# Fitting an antibody to a Sphingomonas DUF6894 protein

How does an antibody cover an oily patch while accommodating the charges around it? That is the problem posed by this site on a DUF6894 domain-containing protein from Sphingomonas, where leucines and aromatic rings lie among acidic and basic side chains. All structures and binding outcomes here come from computation, and none has been measured.

Target sequence: MPIYYFEIADANPAIPCVGENLPSLAAARCFALKYAGLLIRDQGEVFWGGEEWVMTVSDVNHLTMFTIMICSTDAPATLNLKMLI

Starting antibody Fv: VH: EVQLQESGPSLVKPSQTLSLTCSVTGDSVTNNEASWIRKFPGNKLEYMGYIGVNGSTYYHPSLKSRISITRDTSKNQYYLQLNSVTTEDTATYYCASNNEEVWGAGTTVTVSS VL: DIVLTQSPATLSVTPGDSVSLSCRASQSILLFLHWYQQKSHESPRLLIKYAEILESGIPSRFSGSGSGTDFTLSINSVETEDFGMYFCQQRYTLPYTFGGGTKLEIK

A model of the two together, with the target as the first chain:
Amino acid sequence: MPIYYFEIADANPAIPCVGENLPSLAAARCFALKYAGLLIRDQGEVFWGGEEWVMTVSDVNHLTMFTIMICSTDAPATLNLKMLI
Amino acid sequence: EVQLQESGPSLVKPSQTLSLTCSVTGDSVTNNEASWIRKFPGNKLEYMGYIGVNGSTYYHPSLKSRISITRDTSKNQYYLQLNSVTTEDTATYYCASNNEEVWGAGTTVTVSS
Amino acid sequence: DIVLTQSPATLSVTPGDSVSLSCRASQSILLFLHWYQQKSHESPRLLIKYAEILESGIPSRFSGSGSGTDFTLSINSVETEDFGMYFCQQRYTLPYTFGGGTKLEIK
């Protein structure tokens, strides 16, 4: 079975790279989505402030197969409130 | 297939230095990371530290002042050195590789006067 | 340090019984929980990686589940070779830590 690596860029605290043998790219996508869901569930409170999470999934040769990016964007109403403070 | 075997003294006196060797067969230490783990009497396991593929090390904070993990690429061995031992360092010591997927048989070290 | 609490400390069963072993983390470790078996006079053997992925060569009667803080190792129809100690390990943050273990013994 091919090996896939799942890495989270710039995590604080640093999150270990996951390396796992999975039968296909489709299986790697499913695993990546499950893992991303856990990040949102368990670490979502430290996310706001314009930060993003980028998960990079690569093969045995470290060739990027796909990425998942999770980010937030404030609307103008929220920006105006910050300016009044 | 990677195989690991620990060796070293079974008895060390307090205040001395414990030195253990992990001999590797089936692959090169330059292609692998290695960890040292010990099991105390009473079945408590402690992760002591590792040496990475690039030779970088991590040490458990409680051991950082007296531990050293090294390797010798020509002998294909990893080493653990633990200075200033006490009876509390009595344990079975394991080397492990491949994110603890492969373990040595372990070596029991008693620290006693 | 992240504390892992395993329960029960001892589990007495008859071969053929199905059992579940618990591991709880003091904070979320996402999926970074591994399960090991250690029989008398042997080194630990990796059973489960990342909470639920079965290691190659491990019988399919072993399974793992859980995420975050609550994790379970299940053995469907215990066999005589399964008796021994079971440890969980978190590999989320350094220092990596182990649970206190569960002893699986014959009734």
């Amino acid at each position: 079975m091919p090996i896939y690596y799942f890495e989270i860029a710039d995590a604080n605290p640093a999150i270990p790279c996951v390396g796992e043998n999975l039968p296909s790219l489709a299986a790697a996508r499913c695993f990546a989505l499950k893992y991303a869901g856990l990040l949102i569930r368990d670490q979502g409170e430290v996310f706001w402030g314009g930060e993003e999470w980028v998960m990079t999934v690569s093969d045995v040769n470290h060739l990027t197969m796909f990425t998942i990016m999770i980010c937030s964007t404030d609307a103008p109403a929220t920006l105006n409130l910050k300016m009044l403070i | 297939e990677v195989q690991l075997q620990e060796s070293g003294p079974s008895l060390v006196k307090p205040s001395q230095t414990l030195s253990l060797t992990c001999s590797v067969t089936g692959d090169s230490v330059t292609n692998n990371e290695a960890s040292w783990i010990r099991k105390f009497p009473g079945n408590k396991l402690e992760y002591m530290g590792y040496i990475g593929v690039n030779g970088s090390t991590y040490y458990h904070p409680s051991l950082k002042s007296r531990i050293s993990i090294t390797r010798d690429t020509s002998k294909n061995q990893y080493y653990l050195q633990l200075n200033s031992v006490t009876t509390e360092d009595t344990a079975t010591y394991y080397c492990a590789s491949n994110n603890e997927e492969v373990w040595g048989a372990g070596t029991t070290v008693t620290v006693s006067s | 340090d992240i504390v892992l609490t395993q329960s029960p400390a001892t589990l007495s069963v008859t071969p053929g019984d199905s059992v579940s072993l618990s591991c709880r983390a003091s904070q979320s470790i996402l999926l970074f929980l591994h399960w090991y078996q250690q029989k008398s006079h042997e080194s630990p053997r990796l059973l489960i990686k990342y909470a639920e992925i079965l290691e190659s060569g491990i019988p399919s009667r072993f399974s793992g589940s859980g995420s975050g803080t609550d994790f379970t190792l299940s053995i469907n129809s215990v066999e005589t070779e399964d008796f021994g100690m079971y440890f969980c390990q978190q590999r989320y943050t350094l220092p990596y830590t182990f649970g206190g273990g569960t002893k699986l013994e014959i009734k």

Residues are numbered sequentially along each chain. Each mutant is built from and compared with the working design, the best one so far.

## Light-chain S28K+Y50T

Light-chain S28 hydrogen-bonds to target D42, and light-chain Y50 rests against target V18. What do lysine and threonine do here?

Prediction: Computed binding goes down, and the starting design stays. No reliable pose emerges, so contacts cannot explain the loss.

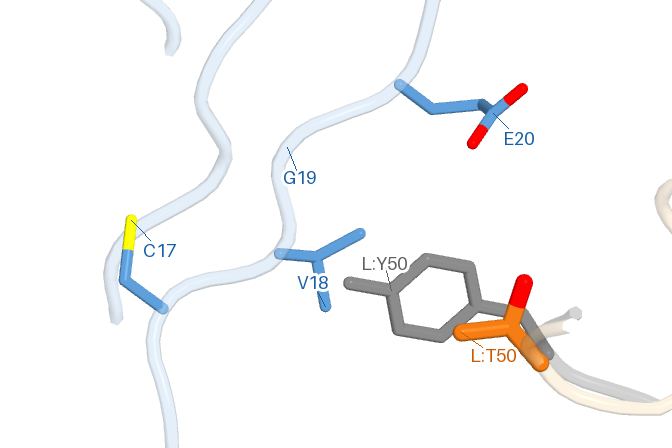
Light-chain Y50T overlaid on the earlier pose near target V18 and E20, with the old side chain gray, the new one orange and target residues blue. Throughout, dashed lines are the polar contacts of just the one model drawn; only those that persist from model to model count as bonds in the text.

## Light-chain F32Y+E52K+Y92F

In the light chain, F32 touches target I15, P16, V18 and Y35, E52 forms a salt bridge with target K34, and Y92 hydrogen-bonds to target Q43. What follows from exchanging the ring types and reversing the charge?

Prediction: The combination is predicted to be tolerated, without enough gain to be kept. In a shifted pose, light-chain Y32 hydrogen-bonds to target Y35, and light-chain F92 meets target P16. Light-chain K52 pairs with target D42 but approaches the positive R41, so gains and costs may cancel.

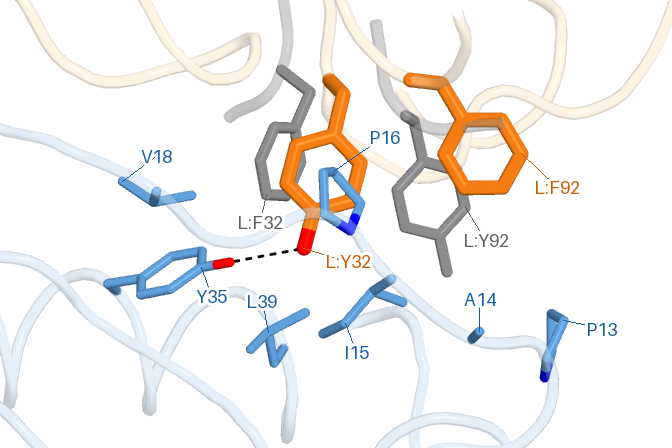
Light-chain F32Y+Y92F near target I15, P16 and Y35.

## Light-chain S28L+I53L+Y92W

Light-chain S28, I53 and Y92 contact target D42, E20 and Q43, respectively. How do two leucines and a tryptophan compare?

Prediction: This mutant comes out behind in the prediction and is dropped. Its placement is too uncertain to reveal why.

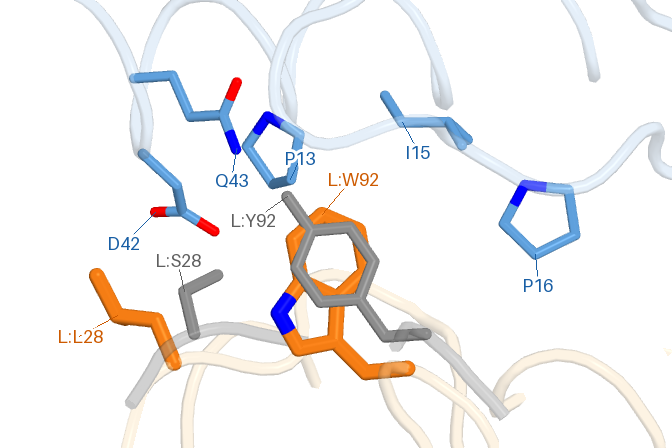
Light-chain S28L+Y92W near target P16, D42 and Q43.

## Light-chain Y50R

Light-chain Y50 lies against target V18. What happens when arginine takes its place?

Prediction: Computed binding holds about level, and tyrosine stays. The arginine touches target F31 and forms a salt bridge with target E20, perhaps offsetting the lost ring contact.

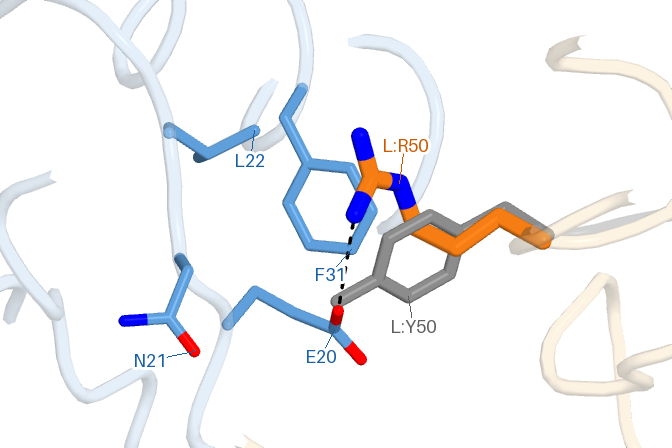
Light-chain Y50R near target E20 and F31, with the old binder overlaid on the new pose.

## Heavy-chain E33I

Heavy-chain E33 has no consistent partner on the target. Does exchanging its charge for a branched hydrocarbon matter?

Prediction: Predicted affinity increases greatly, making this the working design. Heavy-chain I33 packs against target I3, and the pose shifts. Heavy-chain V53 joins that contact, while heavy-chain D27 and N31 gain hydrogen bonds to target M1 and N21. Light-chain S28 and L30 release target D42 and L38. A small hydrophobic cluster, which glutamate would suit poorly, probably anchors the heavy chain.

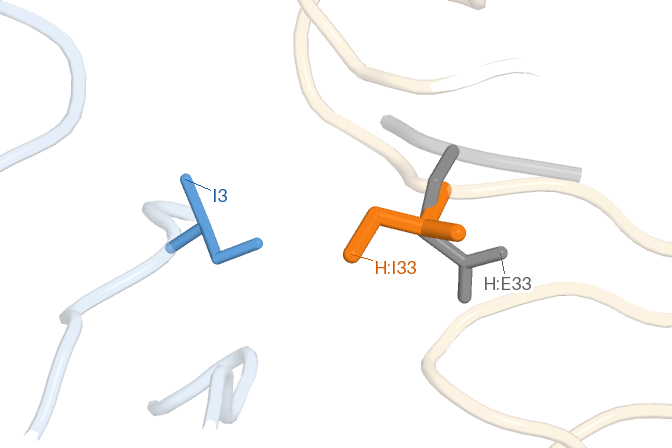
Heavy-chain E33I near target I3, with the old binder overlaid on the new pose.

## Heavy-chain D27S+N31L+N98D

Heavy-chain D27 hydrogen-bonds to the backbone of target M1. Heavy-chain N31 bonds through its own backbone to target N21, which heavy-chain N98 also touches. What if all three change?

Prediction: The set is predicted to be severely damaging and is discarded. None of the new residues holds a contact, and the shifted pose separates heavy-chain I33 and V53 from target I3. The original polar contacts may collectively support that cluster.

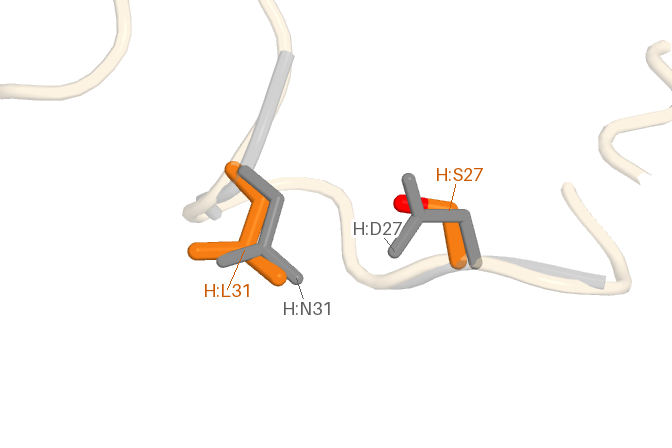
Heavy-chain D27S+N31L, with the old binder overlaid on the new pose.

## Light-chain Y50R after heavy-chain E33I

Light-chain Y50 now touches target V18, E20 and F31, hydrogen-bonding to the glutamate. How does arginine fare in this setting?

Prediction: Computed binding goes down sharply, so tyrosine remains. There is no dependable pose to inspect, but the ring has more partners than before, which may explain why a once neutral replacement becomes costly.

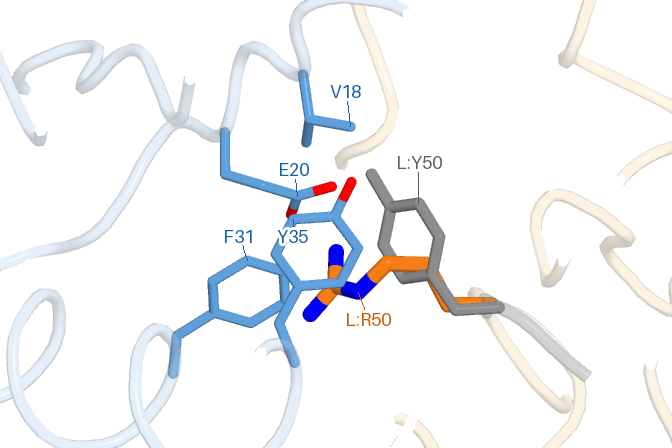
Light-chain Y50R overlaid on the earlier pose near target V18, E20, F31 and Y35.

## Light-chain L30I+I53L

Light-chain L30 touches target P13, while light-chain I53 meets target K34 and L38. Does moving a branch in each side chain make a difference?

Prediction: The pair is predicted to improve binding and enters the working design. Light-chain I30 only grazes the target, light-chain L53 retains target L38, and light-chain S67 gains a hydrogen bond to target D42. A subtly better fit is plausible, though neither replacement can be credited alone.

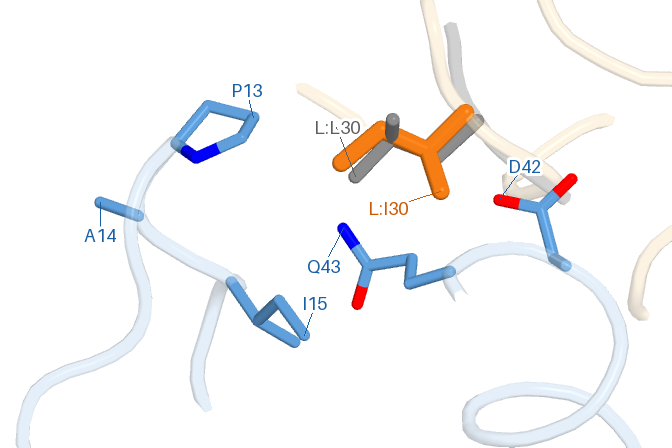
Light-chain L30I near target P13, A14, I15, D42 and Q43.

## Heavy-chain G52E + light-chain E52D+L94R

Heavy-chain G52 and light-chain L94 lack stable contacts, whereas light-chain E52 touches target L38 and pairs with target R41. What comes of adding two charges and shortening this acid?

Prediction: Predicted affinity is essentially unchanged, and the working design stands. The new heavy-chain glutamate hydrogen-bonds to target Y5. The light-chain aspartate keeps the salt bridge but loses target L38, and light-chain S67 loses its hydrogen bond. These changes may balance.

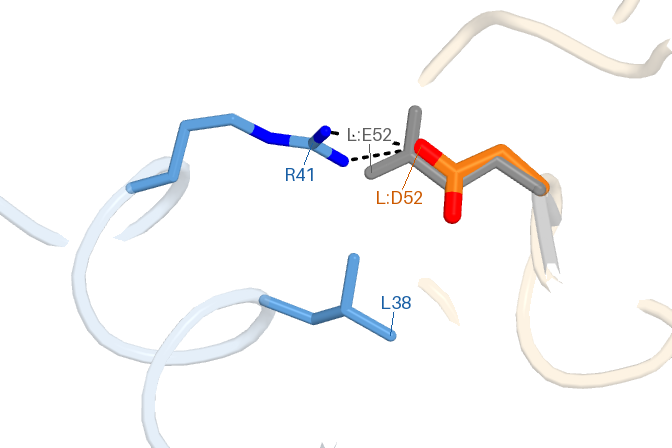
Light-chain E52D near target L38 and R41.

## Heavy-chain N31S + light-chain L31F+Y92W

The backbone of heavy-chain N31 bonds to target N21. Light-chain L31 touches target L38 and L39, and light-chain Y92 touches target P16 while bonding to the A14 backbone. How do a serine and two larger side chains fit?

Prediction: The mutant comes out far behind in the prediction and is set aside. Serine preserves the backbone bond, phenylalanine adds target Y35 and D42, and tryptophan trades the bond to target A14 for contact with I15. The extra bulk may fit poorly, but the contacts do not clearly explain so large a loss.

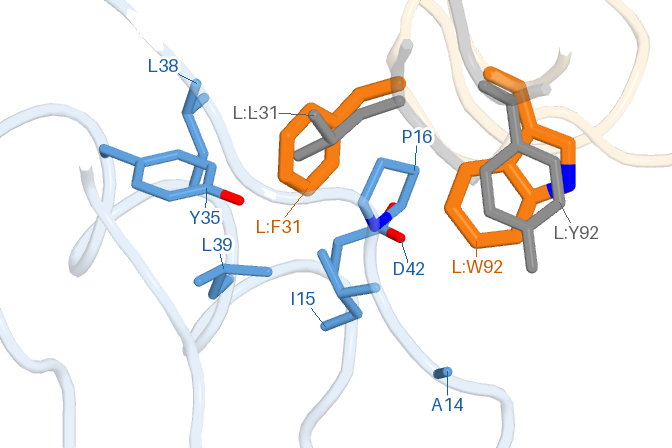
Light-chain L31F+Y92W near target I15, P16, Y35, L38 and L39.

## Light-chain L94R

Light-chain L94 makes no lasting target contact. What does arginine do here on its own?

Prediction: It is predicted to be tolerated, with no clear benefit, and is not adopted. Arginine finds no partner either, suggesting that this position lies outside the interface.

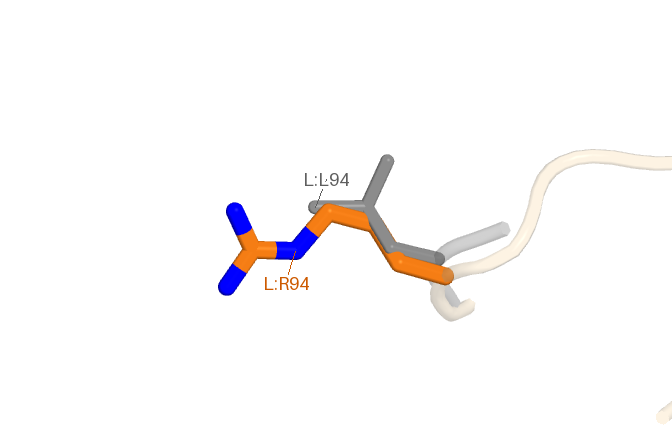
The light-chain L94R replacement.

## Light-chain R91G+T93Y

Light-chain R91 brushes target P16, and light-chain T93 has no regular partner. What if one shrinks and the other grows?

Prediction: The pair is predicted to impair binding and is left behind. Neither new residue engages the target, so the cause may be indirect, such as glycine loosening the loop.

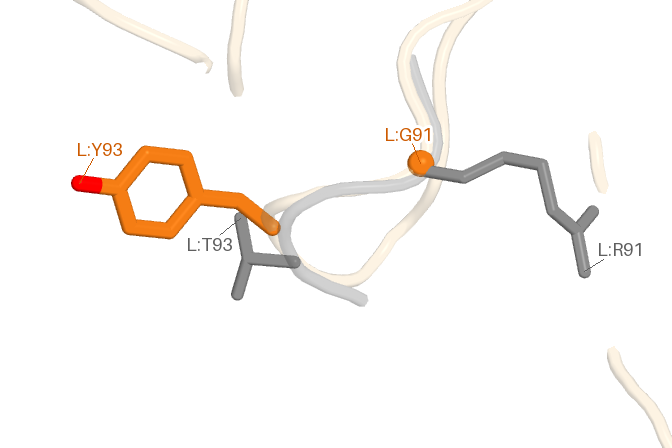
The light-chain R91G+T93Y replacements.

## Light-chain Y50W+L53S

Light-chain Y50 sits against target V18, F31 and Y35 and hydrogen-bonds to target E20. Light-chain L53 touches target L38. How does a larger ring work with a smaller, polar neighbor?

Prediction: Predicted affinity decreases steeply, and neither replacement is kept. In a different pose, tryptophan retains target E20 and F31 and adds L22, but leaves V18 and Y35. Serine holds no contact. Lost hydrophobic packing along the target helix probably contributes.

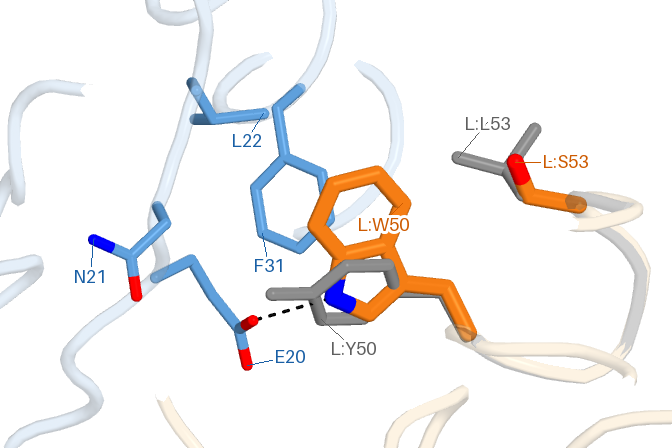
Light-chain Y50W+L53S near target E20, L22 and F31, with the old binder overlaid on the new pose.

## Heavy-chain A34W+N54D + light-chain Y92F

Heavy-chain A34 and N54 have no persistent contacts. Light-chain Y92 touches target P16 and hydrogen-bonds to the backbone of target A14. What results from changing the three together?

Prediction: The combination is predicted to be advantageous and becomes the working design. Phenylalanine keeps target P16 without the hydrogen bond, and neither heavy-chain replacement engages the target. Heavy-chain N32 takes over from N31 in bonding to target N21, and light-chain F32 and L53 gain target V18 and K34. Heavy-chain D27 and V53 lose target M1 and I3. The benefit may come from this resettling, with no single replacement isolated.

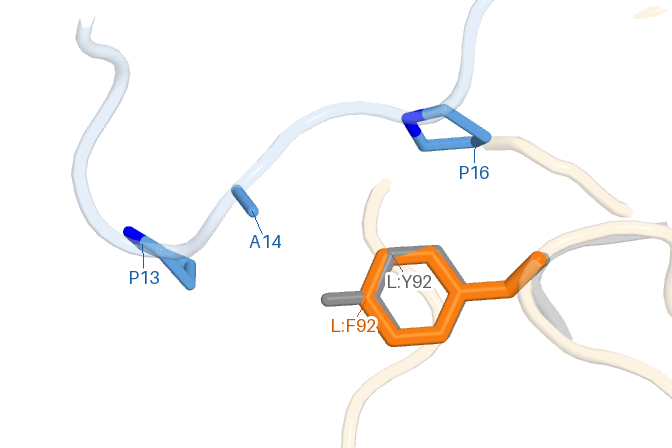
Light-chain Y92F near target P13, A14 and P16.

## Light-chain E52D+T93Y+L94R

Light-chain E52 touches target L38 and pairs with target R41, while light-chain T93 and L94 lack partners. How does a shorter acid combine with two larger loop residues?

Prediction: Computed binding goes down a long way, and the mutant is rejected. The pose shifts, aspartate switches to target K34, tyrosine reaches target P16 and Q43, and arginine skims target C17. Heavy-chain N99 loses its bond to target G19, and light-chain L31 leaves target L39. The new contacts apparently fail to repay those losses.

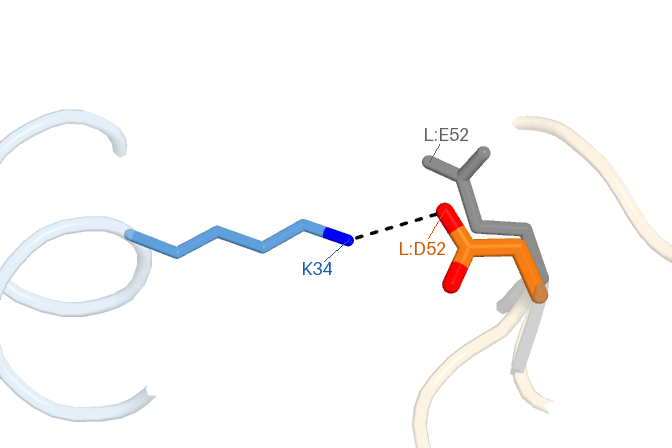
Light-chain E52D near target K34, with the old binder overlaid on the new pose.

## Light-chain E52D+R91G

Light-chain E52 still meets target L38 and R41, and light-chain R91 lightly touches target P16. What happens when both are shortened?

Prediction: The pair is predicted to be strongly damaging and is not retained. Aspartate keeps the salt bridge but loses target L38, and light-chain Y50 loses target Y35. Since light-chain E52D appears in an earlier neutral mutant, the glycine or the combination may be responsible.

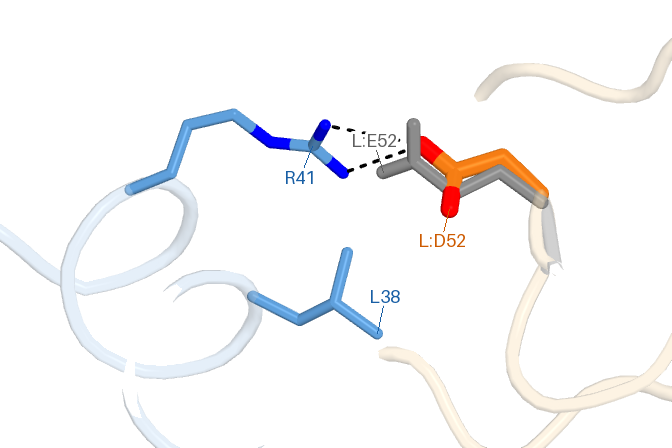
Light-chain E52D near target L38 and R41.

## What this target wants from a binder

The best design carries heavy-chain E33I+A34W+N54D and light-chain L30I+I53L+Y92F. It comes out far ahead of the start in the prediction, with a confidently modelled interface.

Final sequence: VH: EVQLQESGPSLVKPSQTLSLTCSVTGDSVTNNIWSWIRKFPGNKLEYMGYIGVDGSTYYHPSLKSRISITRDTSKNQYYLQLNSVTTEDTATYYCASNNEEVWGAGTTVTVSS VL: DIVLTQSPATLSVTPGDSVSLSCRASQSIILFLHWYQQKSHESPRLLIKYAELLESGIPSRFSGSGSGTDFTLSINSVETEDFGMYFCQQRFTLPYTFGGGTKLEIK

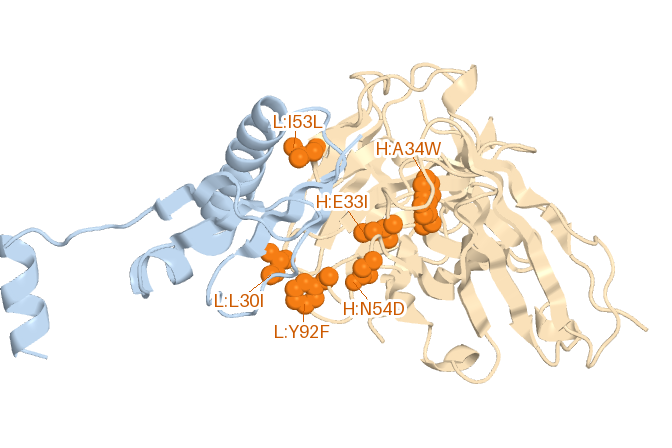
The final complex, with the target pale blue, the binder pale orange and side chains that differ from the start as orange spheres.

The predictions favor a hydrophobic side chain at heavy-chain position 33 against target I3, the only gain traced to a single replacement. Nearby, they favor neutral hydrogen-bonding groups, with heavy-chain N32, N98 and N99 engaging the target strand from G19 to N21.

In the light chain, the favored design places aromatic F32, Y50 and F92 over target I15, P16, V18, F31 and Y35, and leucines at positions 31 and 53 around target L38. Light-chain K49 and E52 complement the charges of target E20 and R41, while light-chain S67 hydrogen-bonds to target D42.

The predictions argue against replacing light-chain Y50 once its ring has several partners. Light-chain R91G, Y92W and T93Y also merit caution, since each appears only in losing mutants, though never alone. Extra bulk or a new salt bridge does not by itself raise predicted affinity, so each replacement is best judged by whether both chains stay well seated.